Substitutions in a minibinder against a Streptomyces phosphodiesterase

The target is Streptomyces 2',3'-cyclic-nucleotide 2'-phosphodiesterase/3'-nucleotidase, possibly a single domain of it: MEKTRTQFYVVKRGDNLTKIARMHHVTLDQILEWNPQIEDPDVIHPGQRIRVAPPRGEGGEDGEYETTPFQGQTSSKRQ

The starting minibinder has 92 residues: GPYPSEDYGDVDLEEVYRQIERLYRRARREGRASVRIRAGNWEIYMELDQNEDDPDEFGAFVEVEKYNGTQREVDSLAFALFDLIDEVIANN

Backbone model:
């Protein structure tokens, strides 16, 4: 069983690539490797879509999937 | 309807749009919210994160997975989801 995955983050005002890399537990060099369209690492814009994980097959360099900020459970106490 | 007409199989984009509306309301109320949706061979995770300095601006994180999918398929749906997220934010 094989799943192909993509993970993207949309830039908001006040973000920079160093902060985004830190949020997703990856390095700036990895972000740049996955986003060749970024010519200048100091220039990103709100609304820009940044790949924050390796494409399929480049795999597992950091090895830790400890935290997406949330595991995707909605807090549906009322259910 | 007004939704993207791309065919993503078992993913019902009209229902996903409604889930994004609910996600947005929760994120605006709580500062951050997420949802996970499973449809056929697809799994979708979306998270919205309200900007502390601008309550109408949100960061967004999208993860898409597909059993036996291609990179183009998962990227395509991820971009469609961002377009829907942008539309929800712009209209509310």
């Amino acid at each position: 069983m094989e799943k192909t995955r993509t993970q993207f983050y949309v830039v908001k005002r006040g973000d920079n690539l160093t902060k985004i890399a830190r949020m997703h537990h990856v390095t700036l060099d990895q972000i740049l490797e996955w986003n060749p369209q970024i010519e200048d690492p100091d220039v990103i814009h709100p609304g820009q879509r940044i790949r924050v994980a390796p494409p399929r097959g480049e795999g597992g360099e950091d090895g830790e999937y400890e935290t997406t900020p949330f595991q995707g459970q909605t807090s549906s106490k009322r259910q | 309807g007004p939704y993207p007409s791309e065919d993503y199989g078992d993913v019902d984009l009209e229902e996903v749009y409604r889930q994004i509306e609910r996600l947005y309301r929760r994120a605006r109320r709580e500062g951050r919210a997420s949802v996970r949706i499973r449809a056929g061979n697809w799994e979708i995770y979306m998270e919205l994160d309200q900007n502390e300095d601008d309550p109408d601006e949100f960061g967004a994180f999208v993860e898409v997975e597909k059993y036996n999918g291609t990179q183009r398929e998962v990227d395509s749906l991820a971009f469609a989801l961002f377009d829907l997220i942008d539309e929800v934010i712009a209209n509310n």

The site centers on the target strand running from Lys3 to Val11, which pairs backbone to backbone with the binder's third strand. The binder's second helix covers target Phe8 and reaches Arg49 and Arg51, while an acidic binder loop meets target Lys12 and Arg13. All structures and changes in binding described here are computed, not measured. Each design is compared with the baseline, the best design so far.

1. Problem: What does E57Q+Y67Q do, in the acidic loop and third strand? Solution: It ranks lower, so the starting design remains the baseline. Binder Gln57 keeps the hydrogen bond to the backbone of target Arg13 but loses the salt bridge and the contact with Lys12. Binder Gln67 still touches target Met1 and adds Lys3. Removing negative charge beside basic residues may be the cost, though neither substitution is isolated.

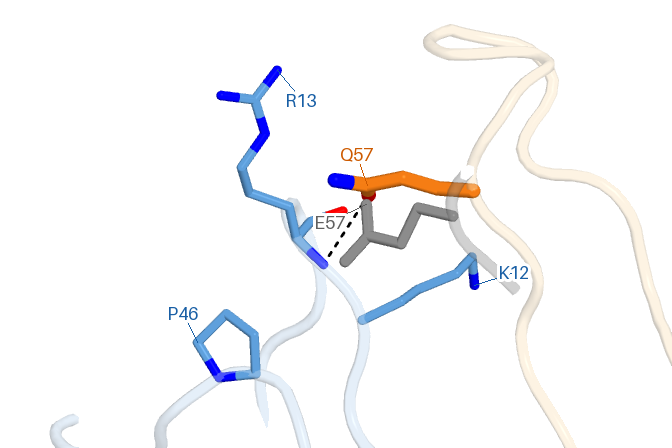
E57Q near target Lys12 and Arg13, with the old side chain gray, the new one orange and target residues blue. Each close-up shows one of several predicted models, with close polar atoms joined by dashes; the discussion ignores those that don't recur across predictions.

2. Problem: How does E63Y+E65T fare on the third strand? Solution: Predicted affinity is lower, and the pair is dropped. Both positions lose their salt bridges to target Arg5, and binder Tyr63 lies against target Gln7 without the former hydrogen bond. That missing bond or the ring's bulk could be responsible; the salt bridges need not be the cause.

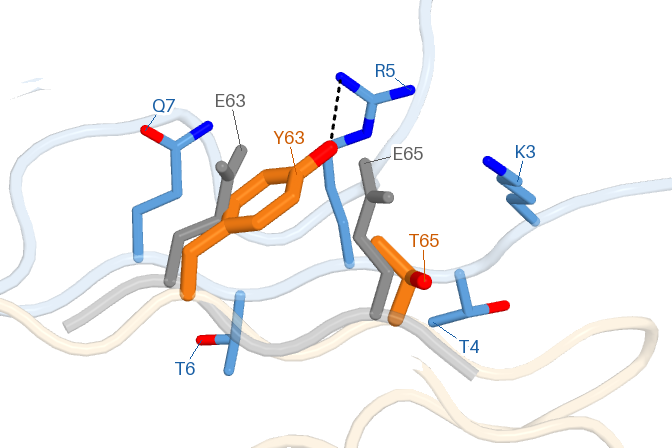
E63Y+E65T beside target Lys3, Arg5 and Gln7.

3. Problem: What happens with Y67K, at the end of that strand? Solution: It is predicted to be tolerated, and the baseline stays. Lysine rests against target Met1 as tyrosine does, suggesting that no ring is needed. The salt bridge from binder Glu43 to target Lys3 disappears without evident cost.

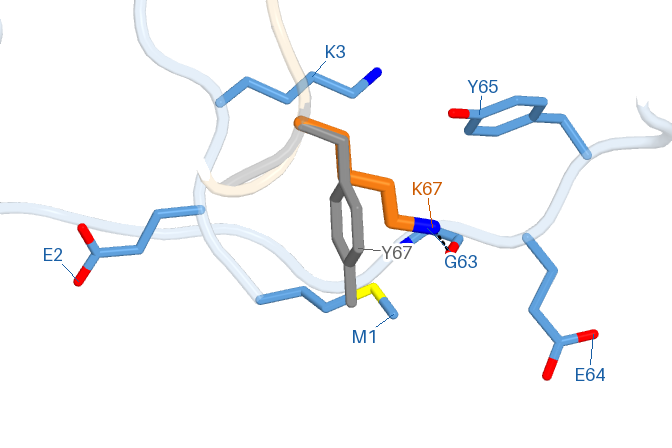
Y67K near target Met1, Glu2 and Lys3, with the old binder overlaid on the new pose.

4. Problem: What follows from R32L in the first strand? Solution: The ranking is essentially unchanged, and the substitution is not kept. Neither arginine nor leucine makes lasting contact with the target, which probably explains the indifference.

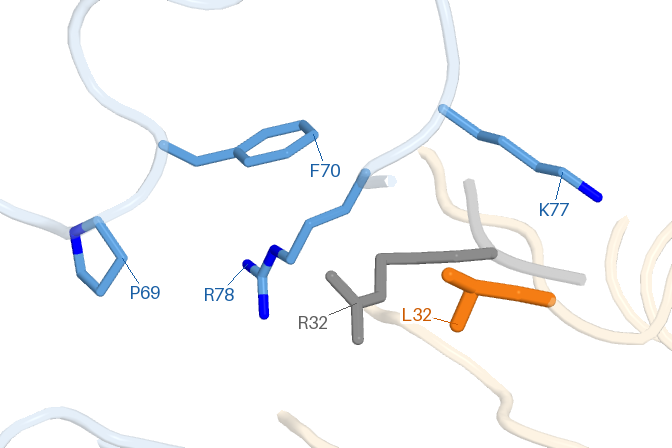
R32L shown with target Pro69, Phe70, Lys77 and Arg78.

5. Problem: What does Q71E+F79E do on the second helix? Solution: It is predicted to be severely damaging and is set aside. Binder Glu71 touches target Arg56 but gives up the hydrogen bond to its backbone and the packing against Pro55. Position 79 trades aromatic contact with target Phe8 and Arg49 for a salt bridge to Arg49. Lost packing may matter on this baseline, but the blame cannot be divided.

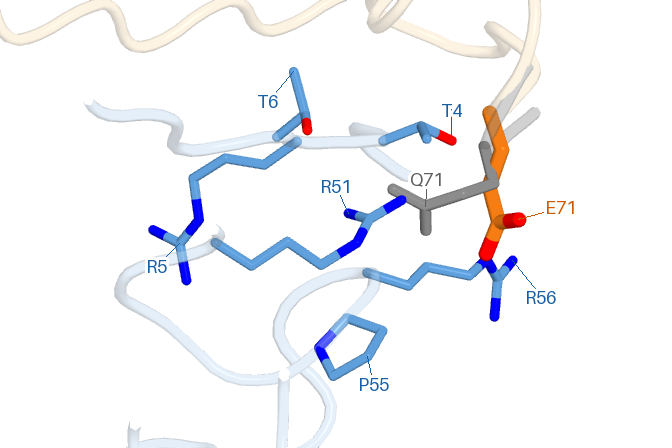
Q71E near target Pro55 and Arg56.

6. Problem: How does E57R+K66M, in the loop and third strand, compare? Solution: It is computed to be unfavorable, leaving the baseline in place. Binder Arg57 puts positive charge beside target Arg13, where glutamate forms a salt bridge. Binder Asn51 also loses its hydrogen bond to that residue, and binder Glu43 its bridge to target Lys3. Since binder Met66 preserves the backbone bond to target Thr4, repulsion is the likelier cause.

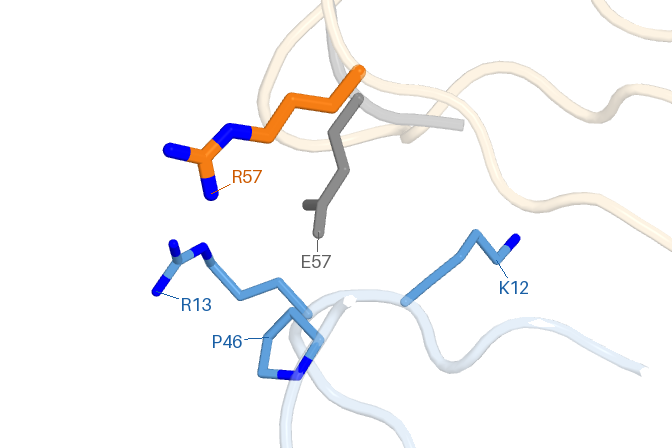
E57R beside target Lys12 and Arg13.

7. Problem: What comes of Q71T+D75Y on the second helix? Solution: It ranks far lower and is discarded. In the baseline, binder Asp75 hydrogen-bonds to target Thr6, touches Phe8 and pairs with Arg51, while binder Gln71 meets target Pro55 and Arg56. The new complex cannot be modelled reliably, so a poor fit of tyrosine in this polar spot is only a guess.

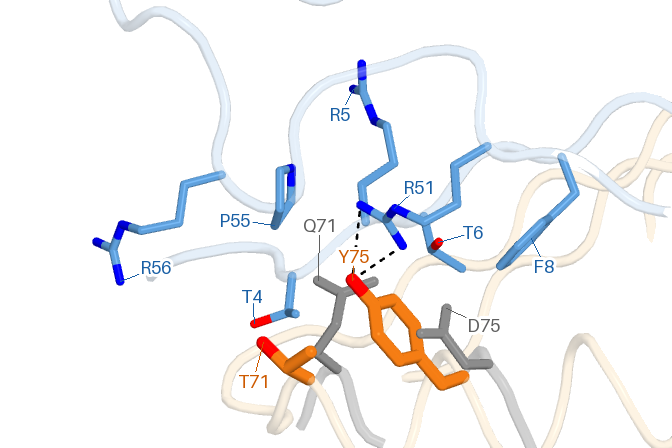
Q71T+D75Y with target Thr6, Phe8, Arg51, Pro55 and Arg56.

8. Problem: What is the effect of T70N, in the loop before that helix? Solution: Predicted affinity is about the same, so threonine stays. Either side chain only grazes target Thr4. Binder Gln71 loses its hydrogen bond to target Arg56, which suggests that this bond contributes little.

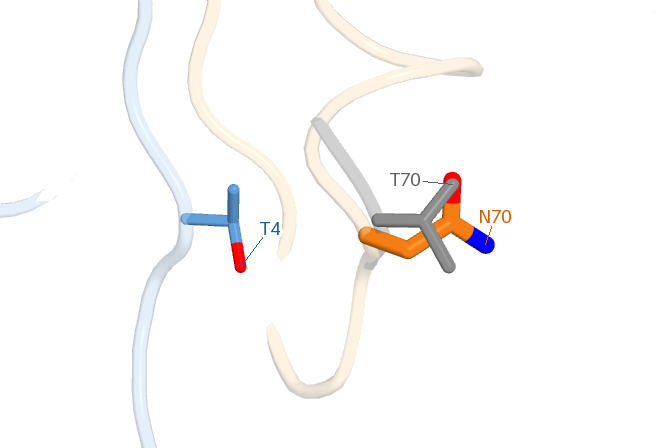
T70N next to target Thr4.

9. Problem: How does E57D+E63S fare, shortening side chains in the loop and third strand? Solution: It is predicted to be advantageous and becomes the baseline. Binder Asp57 retains contact with target Lys12 and the hydrogen bond to the Arg13 backbone, and binder Ser63 retains the hydrogen bond to target Gln7. Both positions lose their salt bridges, and contacts with target Lys3, Phe8 and Arg56 lapse elsewhere. The contacts do not explain the gain, though shorter side chains may hold the same hydrogen bonds with less loss of freedom.

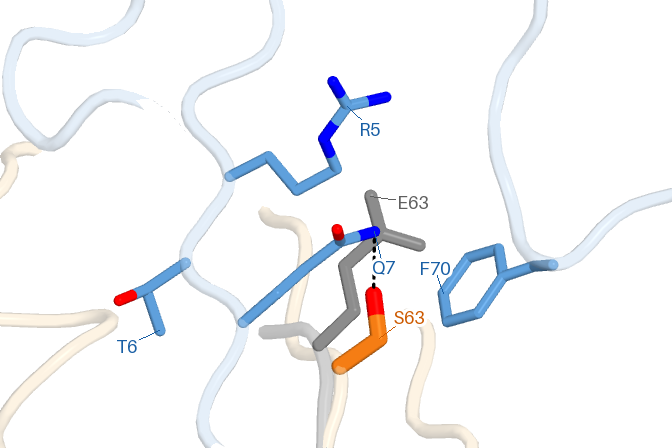
E63S beside target Arg5 and Gln7.

10. Problem: What does A60V+E65W do along the third strand? Solution: The pair is expected to hurt and is not adopted. Binder Val60 keeps alanine's backbone bond and packing with target Val10. Binder Trp65 lies against target Lys3 and Arg5 in place of glutamate's salt bridges. Tryptophan's bulk or valine's branching might fit poorly, but this design cannot separate them.

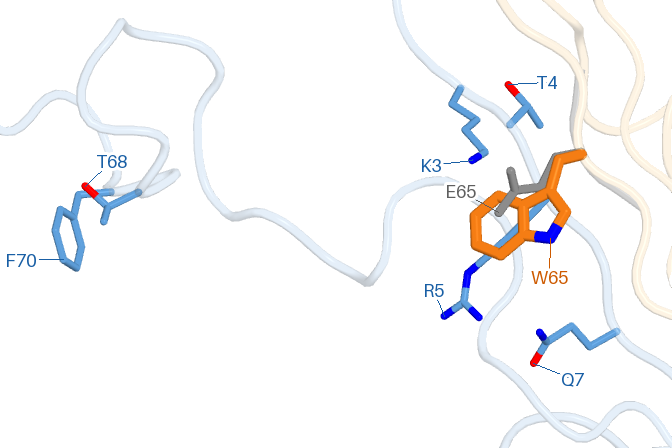
E65W beside target Lys3 and Arg5.

11. Problem: What happens with K66L on the same strand? Solution: It ranks level with the baseline and is not carried forward. The bond to target Thr4 persists, and because it uses backbone atoms, the side chain plausibly matters little.

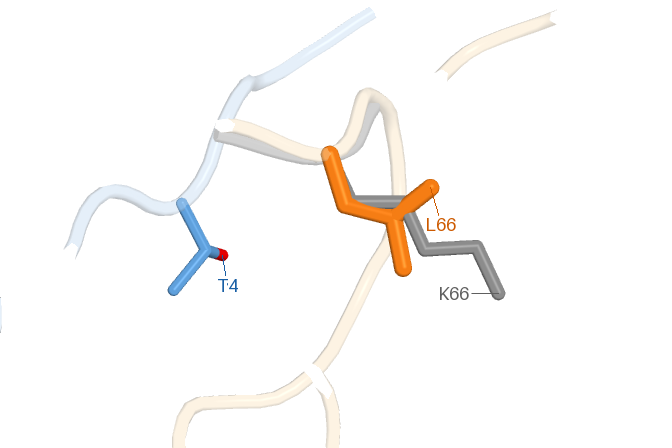
K66L next to target Thr4.

12. Problem: How does the nearby V64H compare? Solution: Predicted affinity is lower, so valine stays. Histidine keeps the backbone bond to target Thr6 and adds packing against it, so the contacts offer no explanation. Valine's strong preference for strands, or the cost of burying a polar ring, may be involved.

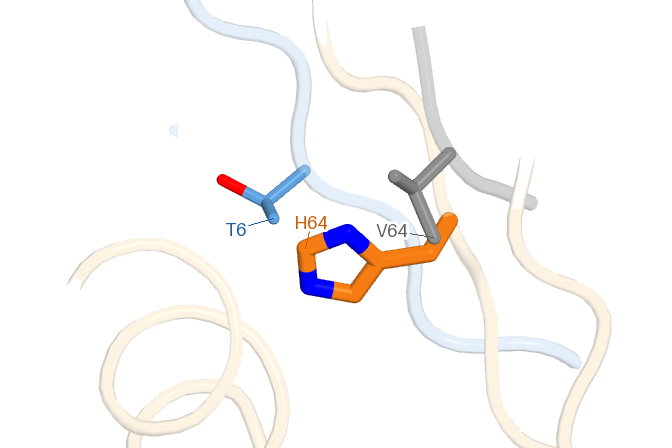
V64H next to target Thr6.

13. Problem: What follows from F82M on the second helix? Solution: It is computed to be strongly favorable and joins the baseline. Methionine touches target Phe8, Val10 and Arg49, just as phenylalanine does, and binder Tyr67 regains contact with target Met1. With the local partners unchanged, a reasonable inference is that a flexible nonpolar chain fits this patch better than a rigid ring.

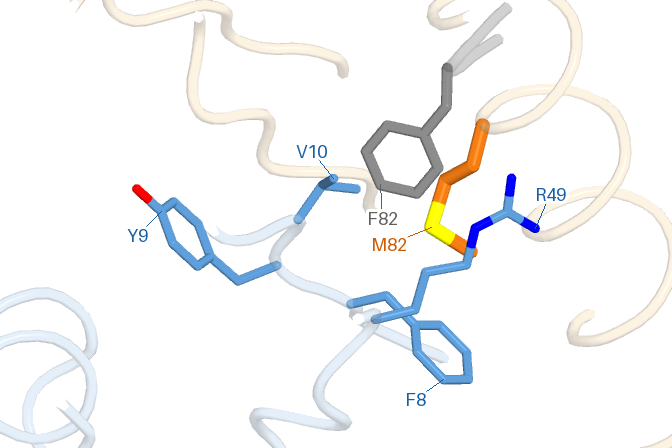
F82M among target Phe8, Val10 and Arg49.

14. Problem: What is the effect of E65I on the third strand? Solution: It is predicted to be tolerated, with no change of baseline. Packing against target Lys3 and Arg5 replaces the salt bridges to them. Those bridges appear dispensable, perhaps because isoleucine suits a strand and can lie along the nonpolar stems of both residues.

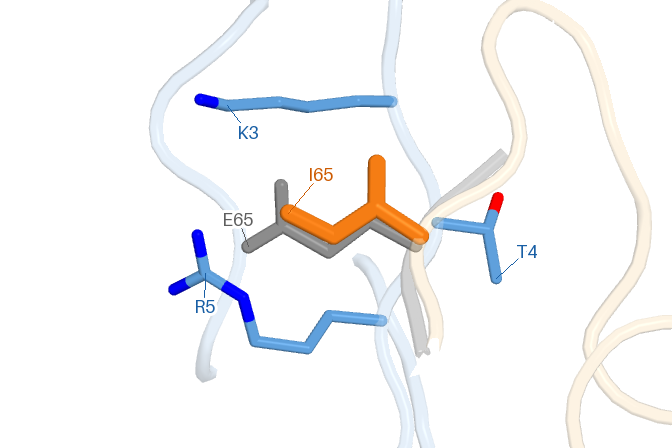
E65I beside target Lys3, Thr4 and Arg5.

15. Problem: What comes of A60Y, early in that strand? Solution: The design ranks about the same, and alanine is retained. Both the backbone bond and the packing with target Val10 survive. The ring apparently has room but finds no new partner.

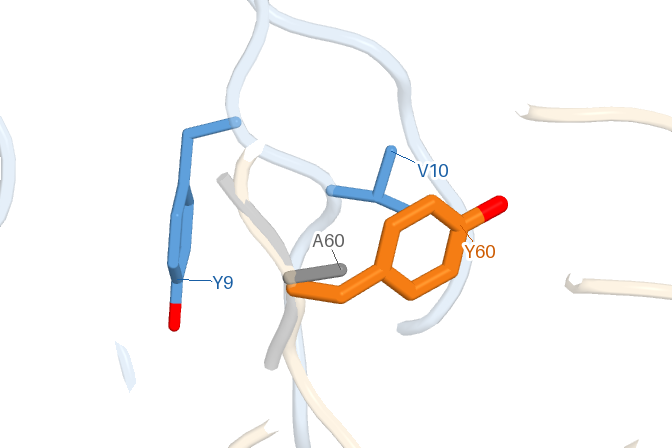
A60Y beside target Tyr9 and Val10.

16. Problem: How does D49A+D57L fare, in the second strand and acidic loop? Solution: Predicted affinity is much lower, and both aspartates stay. Binder Ala49 loses the salt bridge to target Lys12 and touches Phe70 instead. Binder Leu57 still meets target Arg13, but without the hydrogen bond or the Lys12 contact. Together, the substitutions probably deprive this basic patch of polar partners.

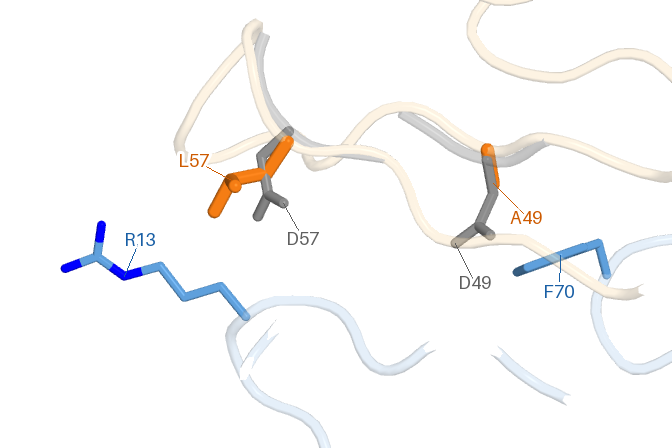
D49A+D57L with target Arg13 and Phe70, the old binder overlaid on the new pose.

17. Problem: What does Q71E+F79E do on the present baseline? Solution: It is computed to be roughly neutral and is not kept. Position 79 again exchanges packing for a salt bridge to target Arg49. This time, binder Glu71 keeps contact with target Pro55, and there is no bond to Arg56 to lose. That may not fully explain the contrast with design 5, but the pair's effect evidently depends on its background.

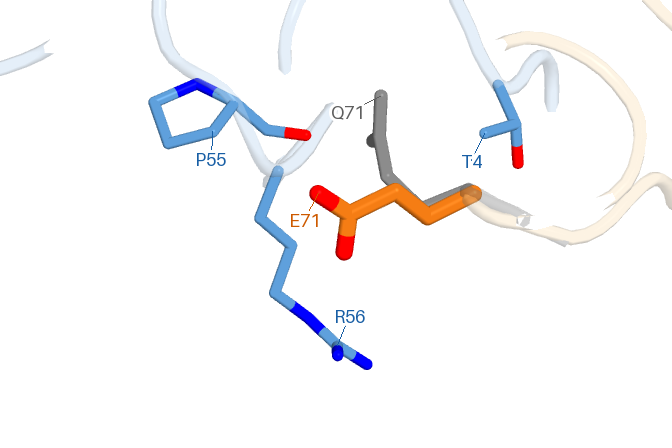
Q71E near target Pro55 and Arg56, with the old binder overlaid on the new pose.

The best design overall is design 13, which carries E57D+E63S+F82M, has a confidently predicted interface and ranks far higher than the start: GPYPSEDYGDVDLEEVYRQIERLYRRARREGRASVRIRAGNWEIYMELDQNEDDPDDFGAFVSVEKYNGTQREVDSLAFALMDLIDEVIANN

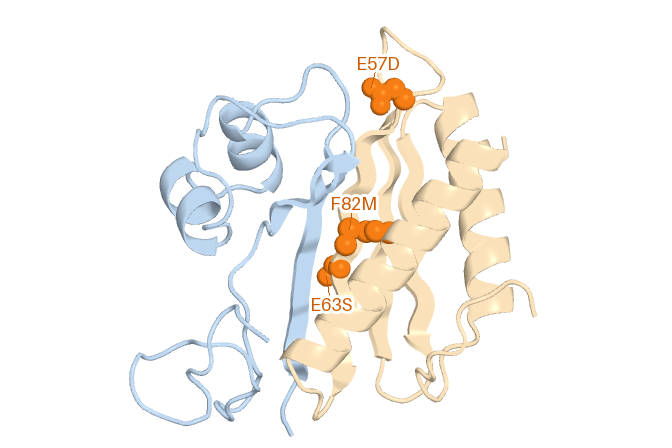
The whole final complex, with the target pale blue, the binder pale orange and the side chains of E57D+E63S+F82M as orange spheres.

The predictions favor a binder whose positions 60, 62, 64 and 66 pair through the backbone with target Val10, Phe8, Thr6 and Thr4. On that binder strand, valine is preferred to histidine at 64, and a small hydrogen-bonding residue at 63 appears to suit target Gln7. Positions 60, 65, 66 and 67 each accept a quite different side chain.

On the binder helix, the clearest preference is for flexible, nonpolar methionine at 82, against target Phe8, Val10 and Arg49. The best design also keeps aspartate at 75 opposite target Arg51, and at 49 and 57 beside target Lys12 and Arg13. Judging from paired substitutions, the predictions disfavor neutral or positive replacements at that basic patch, and possibly large rings at binder positions 63, 65 and 75. An added contact or salt bridge does not by itself mean higher predicted affinity.